Interviewer: The binder covers a patch of loops and helix on a bacterial HMA domain-containing protein.

The target sequence: MERFHLRHIAAALALSLPLLAFGAERQVVDIAVKGMTCPFCAYGLEKNLGKASNVDHAAASLKEQNVHIVLRAGAQPDIGRYKQLIHDAGFTPGEAHVATEEVK

The starting minibinder: DKVYETMKEEFIREGYYDEEDEEYYRKLAKTFERTYYLNNPDPDRVLKNFIKNVIDFLKDNGGDREAFREQVELWVRLA

Structure prediction before any mutation:
């Protein structure tokens, strides 16, 4: 009885540790970008993407030639809008991929 | 040259022009012109957006001249 209860309590505590980290699951979009060499223009693109009401934040990578867009909790991606913003920045948007990530 | 002069006028107007950085302004303008301006179907729009992005970078970084110079040098190497 004592050993069984102690094991169940310990298992419950171990399971709850992942739950304490759960508050940041979001949809993310990765969009390939051609011609993104200007760091100031990439900076402006990150700001403009971050102004979208469904976007929590965005990161543009000159090295990876892509943008990584993290959506707000429960928000749906507007890929067409993001591609338009990339085009307006002077870059060429490519393939978009949607996934789910843990974000803190 | 139109890119350099337009950029310089905006830097002066916004209070970010520094004579000690003149060579960085010229490198920046030349790199932008060859990379984006000459090949763009709407060059005046992309120039205005570019200048705004540089000014916004400076504003958001408190006018940090070292951060600005670092980004110019990075781009010149990549271009």

What does that surface offer?

Designer: A loop carrying G35, T37 and C38 leads into a helix bearing P39, F40, C41, Y43 and K47. Nearby lie the target's L62, D88, G90 and F91. All structures and binding outcomes here are predictions, with no measurements behind them.

Interviewer: Each step makes substitutions in the running best binder. What about Y36→F with D60→N?

Designer: Y36 hydrogen-bonds to the target's loop and rests against C38 and F91, while D60 contacts Y43 and forms a salt bridge with K47. The pair is predicted to weaken binding. F36 makes no hydrogen bonds and N60 loses the bridge. Removing either the hydroxyl or the charge could be responsible.

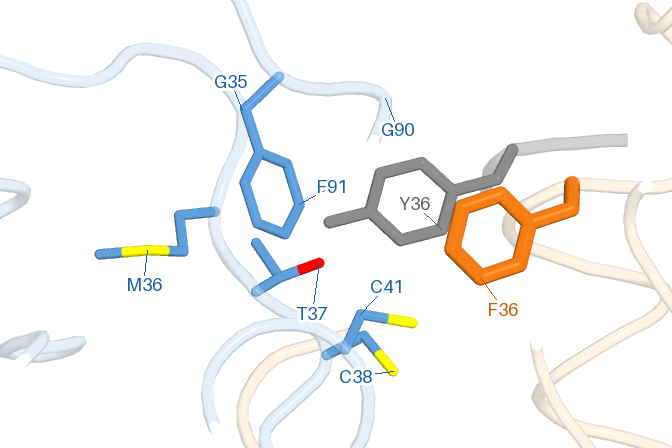
Y36→F beside the target's G35 to C38, with the old side chain gray, the new one orange and target residues blue. The close-ups each come from a single predicted structure, whose polar contacts are dashed; a bond that most other predictions lack is treated as absent in the text.

Interviewer: And D56→N with D60→H?

Designer: D56 grazes the target's Y43 and K47, which D60 also engages. This variant is predicted to bind much more weakly. H60 keeps the hydrogen bond to Y43, but neither new residue reaches K47. That lysine probably favors negative charge nearby.

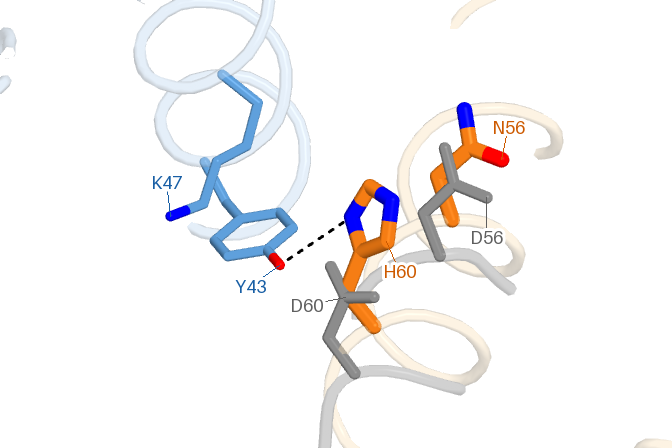
D56→N and D60→H with the target's Y43 and K47.

Interviewer: What happens with Q71→E and V72→K, in helix 4?

Designer: Both original residues lie against the target's F40, and Q71 also meets P39. The change is predicted to diminish binding sharply. No reliable bound arrangement emerges, perhaps because charges are costly to bury against these nonpolar rings.

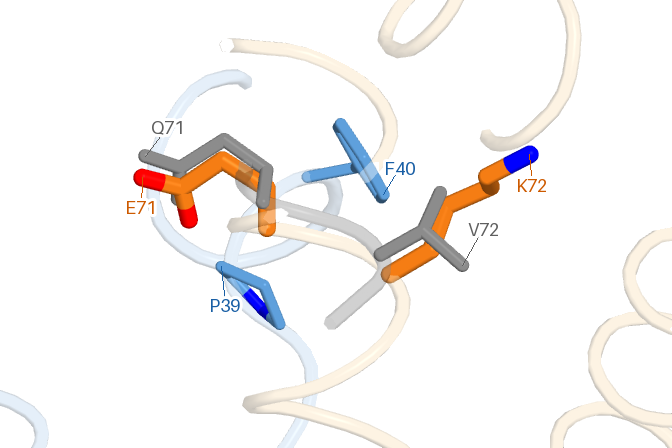
Q71→E and V72→K near the target's P39 and F40.

Interviewer: How about V54→A and F57→S?

Designer: In helix 3, V54 touches the target's F40, and F57 touches both F40 and Y43. The design is predicted to bind worse. The smaller residues keep the same partners, but presumably cover less of their aromatic surface.

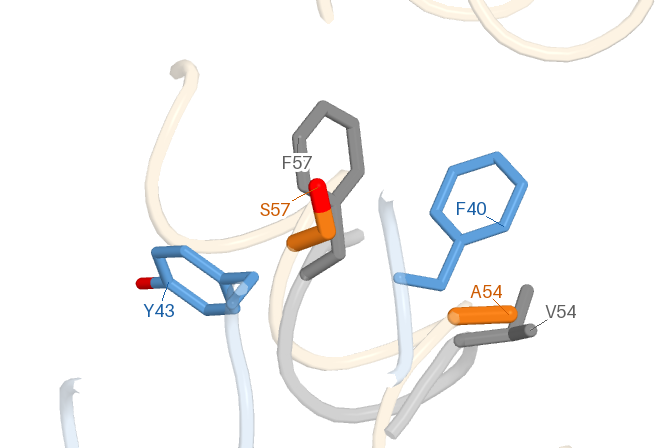
V54→A and F57→S with the target's F40 and Y43.

Interviewer: And N53→I with F57→V?

Designer: N53 sits against the target's F40 and C41, near F57's contacts with F40 and Y43. Together these are predicted to weaken binding. I53 loses C41, and the binder's R45 loses its salt bridge to target D88. V57 keeps both partners, though it may fit them less well than a phenyl ring.

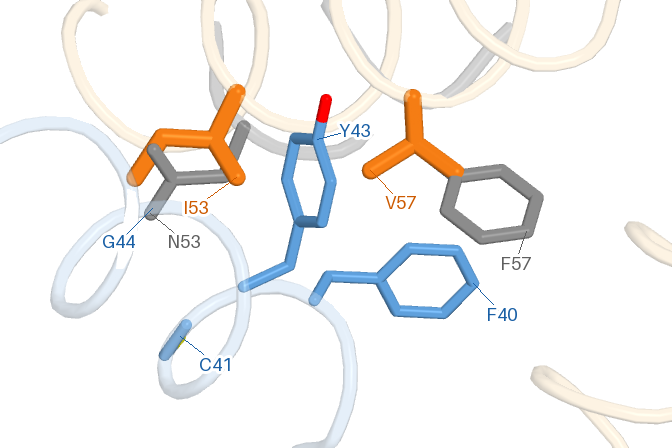
N53→I and F57→V among the target's F40, C41, Y43 and G44.

Interviewer: What do D56→V and W75→N do?

Designer: D56 is at the fringe, whereas W75 spans the target's T37, C38 and P39 and hydrogen-bonds to T37. They are predicted to diminish binding greatly. N75 retains only P39, and V56 just brushes Y43. Uncovering the loop is a plausible cause, though the lost charge may also matter.

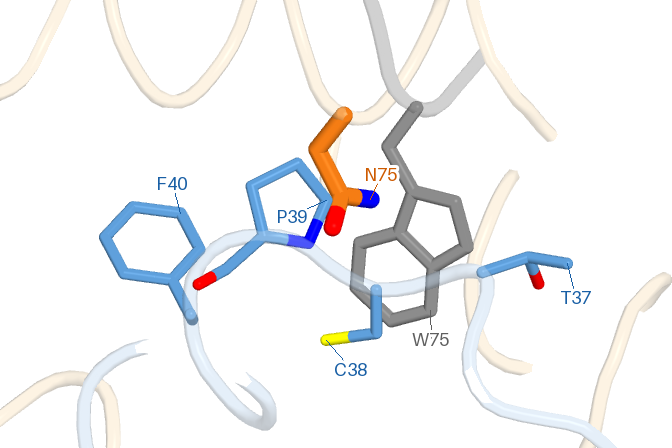
W75→N beside the target's T37 to F40.

Interviewer: What about N53→D with W75→F?

Designer: Again, N53 touches the target's F40 and C41, and W75 covers T37 to P39. This combination is predicted to boost binding, and it becomes the running best. F75 keeps that coverage without the hydrogen bond, and D53 adds G44. The binder's L74 now meets P39, and its L78 meets T37 and L62. A smaller ring may let helix 4 settle closer, but the two substitutions' effects can't be separated.

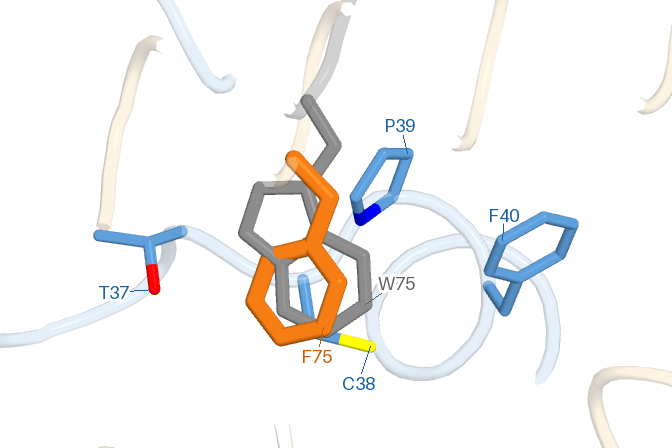
W75→F with the target's T37 to F40.

Interviewer: From there, Y36→N and F68→L?

Designer: Y36 hydrogen-bonds to the target's T37 side chain and the backbone of G35, T37 and C38, while F68 leans on F40. The result is predicted to bind far worse. L68 still touches F40, but N36 has no lasting contact. Asparagine is polar, yet probably too short to stand in for tyrosine.

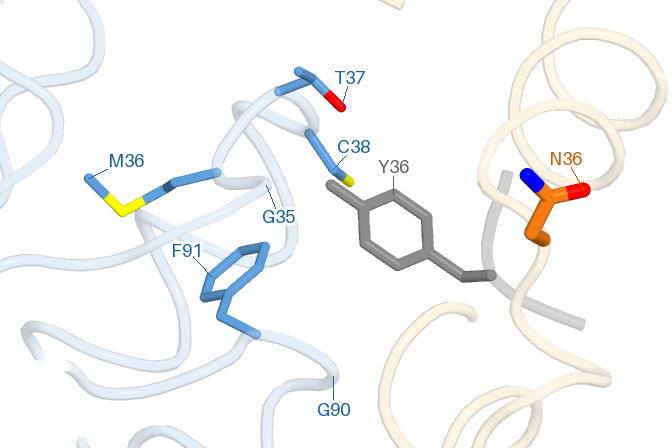
Y36→N near the target's G35 to C38, G90 and F91.

Interviewer: And D56→L with F57→L?

Designer: In the running best, D56 forms a salt bridge with the target's K47, and F57 lies on F40 and Y43. These leucines are predicted to weaken binding. L57 keeps both partners and L56 rests against Y43 and K47, but the bridges from 56 and 60 both vanish. Nonpolar contact seems a poor trade for charge pairing here.

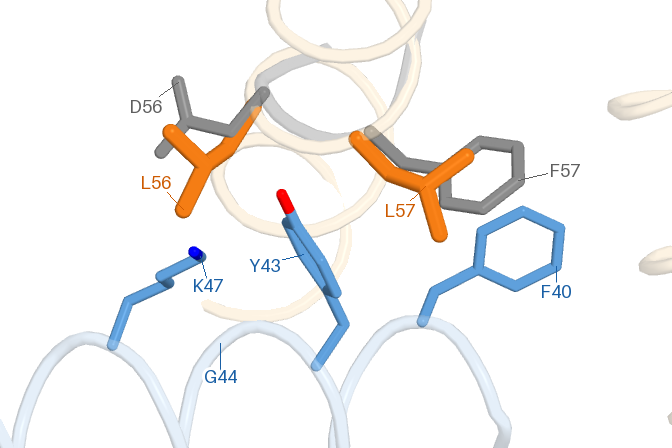
D56→L and F57→L with the target's F40, Y43, G44 and K47.

Interviewer: What if F57→L comes with L74→M?

Designer: F57 spans the target's F40 and Y43, and L74 touches P39. That version is predicted to bind much more weakly. M74 keeps P39, but L57 now reaches only Y43. Losing cover on F40 may contribute, although methionine's share is unknown.

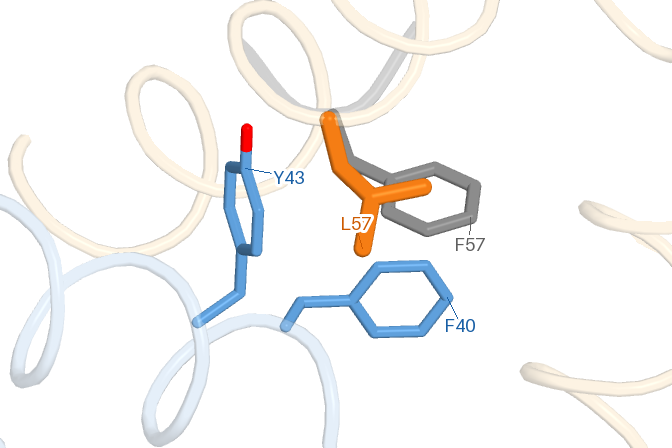
F57→L beside the target's F40 and Y43.

Interviewer: How do R45→Q and F50→Y fare?

Designer: R45 only skims the target's D88 in this design, and F50 touches C38. The pair is predicted to diminish binding substantially. Q45 has no persistent contact, and Y50 stays on C38. Such small contact changes don't explain the drop; the lost charge or an awkwardly buried hydroxyl might.

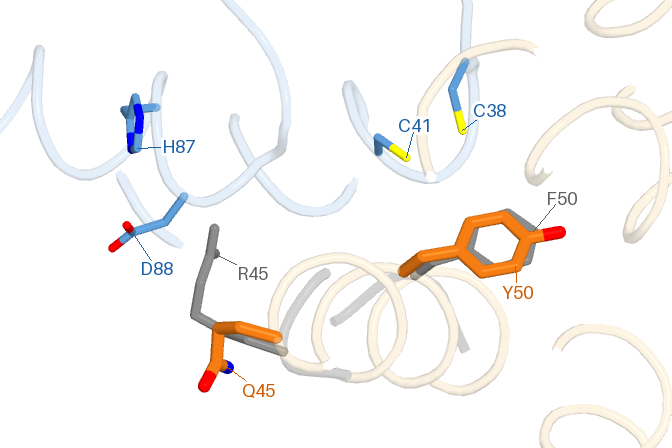
R45→Q and F50→Y near the target's C38, C41, H87 and D88.

Interviewer: And Y36→F with F68→E?

Designer: Y36 supplies the hydrogen bonds to the target's loop, and F68 flanks F40. The variant is predicted to bind far worse. Its placement on the target becomes uncertain. Removing the hydroxyl and putting an acid beside a hydrophobic ring could both hurt.

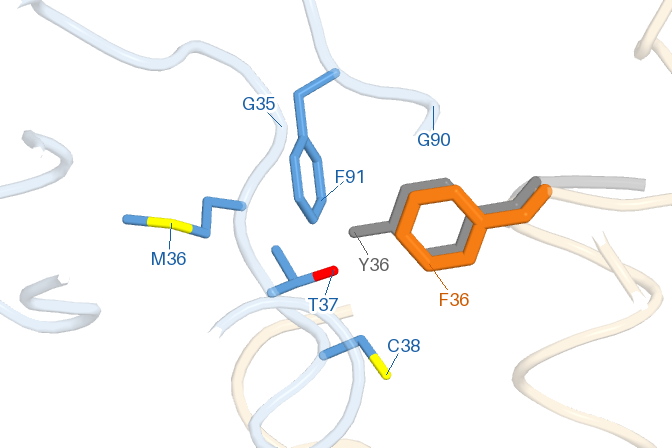
Y36→F with the target's G35 to C38, G90 and F91.

Interviewer: What about D1→G and Y16→I?

Designer: Both sit in binder loops without any steady hold on the target. The design is predicted to bind more tightly, so both carry forward in the running best. Neither new residue engages the target, and the contacts leave the gain unexplained. An effect on the binder's own fold is possible.

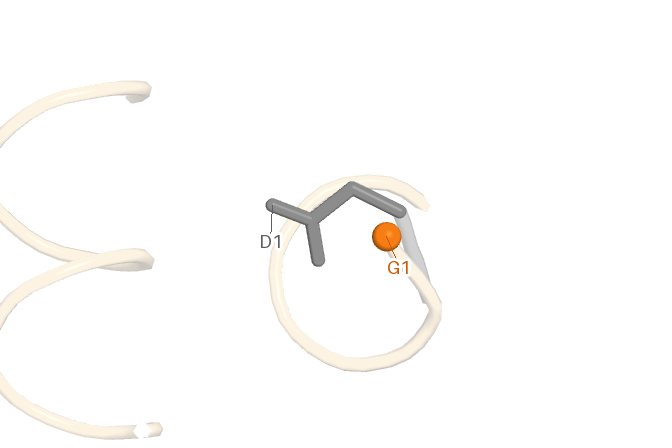
D1→G, with no target residue close enough to be drawn.

Interviewer: And T35→L with L78→H?

Designer: T35 grazes the target's T37, while L78 nestles against T37 and L62. These are predicted to weaken binding severely. L35 remains marginal, H78 loses L62 and scarcely reaches T37, and the binder's L74 leaves P39. A polar ring probably suits this nonpolar edge poorly.

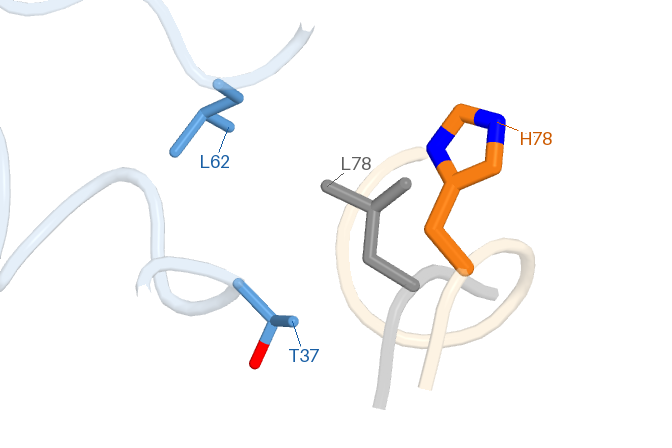
L78→H near the target's T37 and L62.

Interviewer: What comes of F68→R and F75→L?

Designer: F68 touches the target's F40, and F75 covers T37 to P39. Replacing them this way is predicted to diminish binding greatly. The complex has no dependable arrangement, so new contacts can't be assigned. Losing two aromatic rings while adding a charge beside F40 is a likely cause.

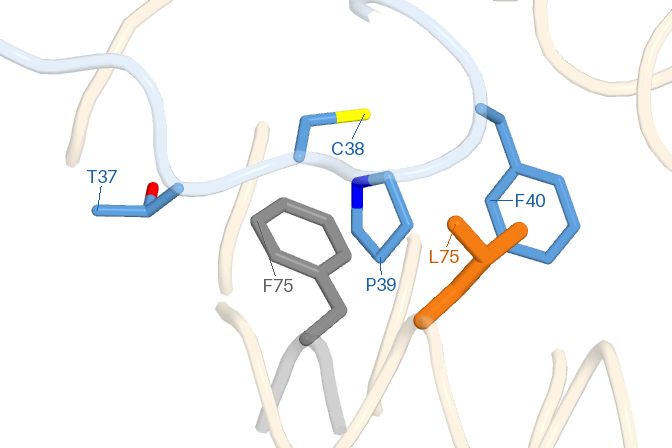
F75→L by the target's T37 to F40, with the variant laid onto the earlier design's pose.

Interviewer: And F68→Y with F75→Y?

Designer: The same phenylalanines are involved, on the target's F40 and T37 to P39. Predicted binding is essentially unchanged, and the running best stays. Both tyrosines keep those contacts, though the binder's L74 loses P39 and its L78 loses T37. These sites appear to accept a hydroxyl when the ring remains.

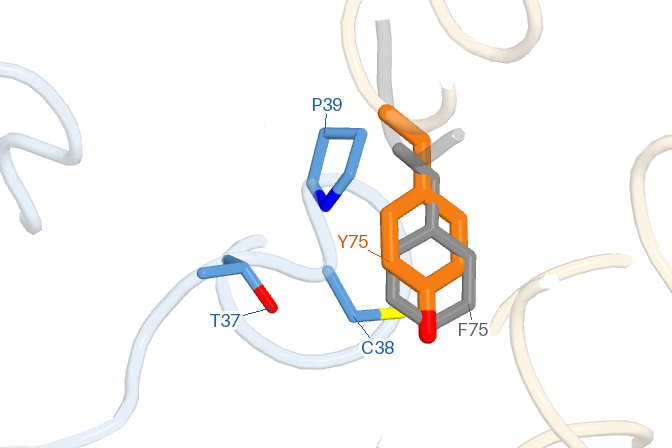
F75→Y with the target's T37, C38 and P39.

Interviewer: How about V46→A and F57→W?

Designer: V46 brushes the target's G90, and F57 sits on F40 and Y43. This design is predicted to bind much worse. A46 loses its contact and the binder shifts, with W57 now against C38 and P39 and hydrogen-bonded to T37's backbone. Tryptophan may be too bulky for the original site.

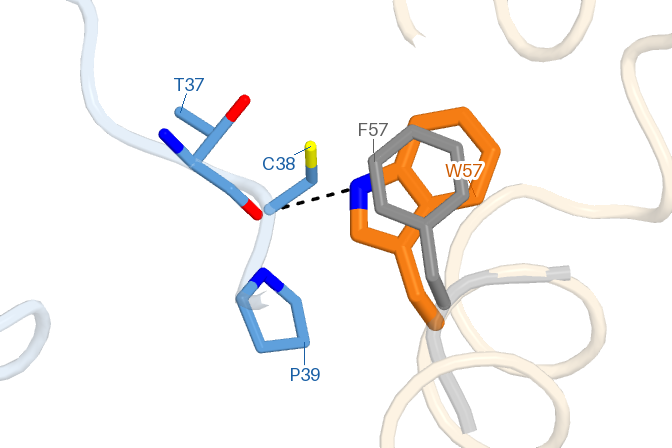
F57→W near the target's T37 to P39, with the old binder laid onto the new pose.

Interviewer: And F50→V with L78→M?

Designer: F50 now touches the target's C38 and C41, and L78 touches T37 and L62. The pair is predicted to strengthen binding and becomes the running best. V50 keeps only C41, the binder's D53 gives up C41, and M78 retains both partners. The contacts don't explain the gain, but valine may ease crowding, or flexible methionine may fit the edge better.

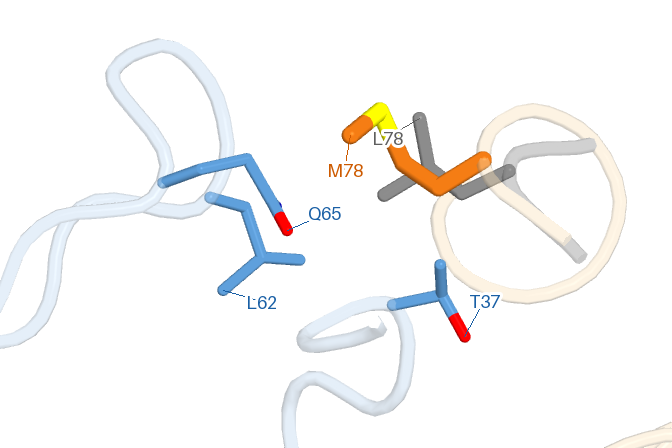
L78→M with the target's T37, L62 and Q65.

Interviewer: Which design is best overall?

Designer: That one, carrying D1→G, Y16→I, F50→V, N53→D, W75→F and L78→M. It is predicted to bind far more tightly than the start, with a confidently modelled interface.

Its sequence: GKVYETMKEEFIREGIYDEEDEEYYRKLAKTFERTYYLNNPDPDRVLKNVIKDVIDFLKDNGGDREAFREQVELFVRMA

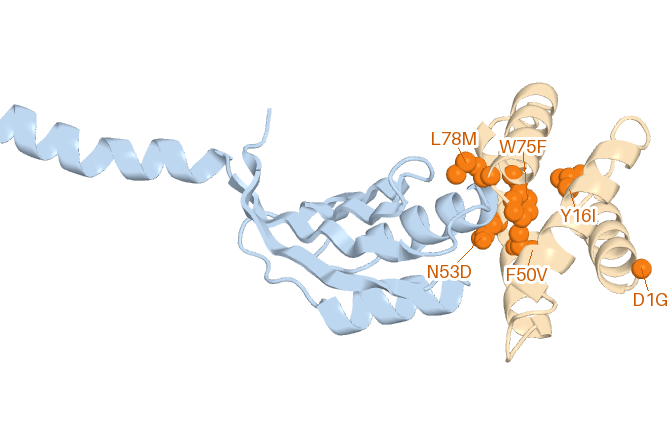
The final complex, with the target pale blue, the binder pale orange and side chains that differ from the start as orange spheres.

Interviewer: So what does this target want from a binder?

Designer: The predictions favor a largely nonpolar pocket around the target's F40, lined by the binder's L28, V54, F57, F68, Q71 and V72. Phenylalanine is preferred at 57, and phenylalanine or tyrosine at 68 and 75, the latter covering the target's T37 to P39. Binder Y36 supplies hydrogen bonds to the loop, D56 and D60 pair with target K47, and R45 pairs with target D88. Valine at 50, aspartate at 53 and methionine at 78 complete the favored design.

Substitutions always came in pairs, so each preference is an inference. Still, the predictions argue against new charges at 68, 71 or 72, shrinking or enlarging F57, small or nonaromatic residues at 75, and histidine at 78. They also disfavor losing Y36's hydroxyl or the acids facing the target's K47.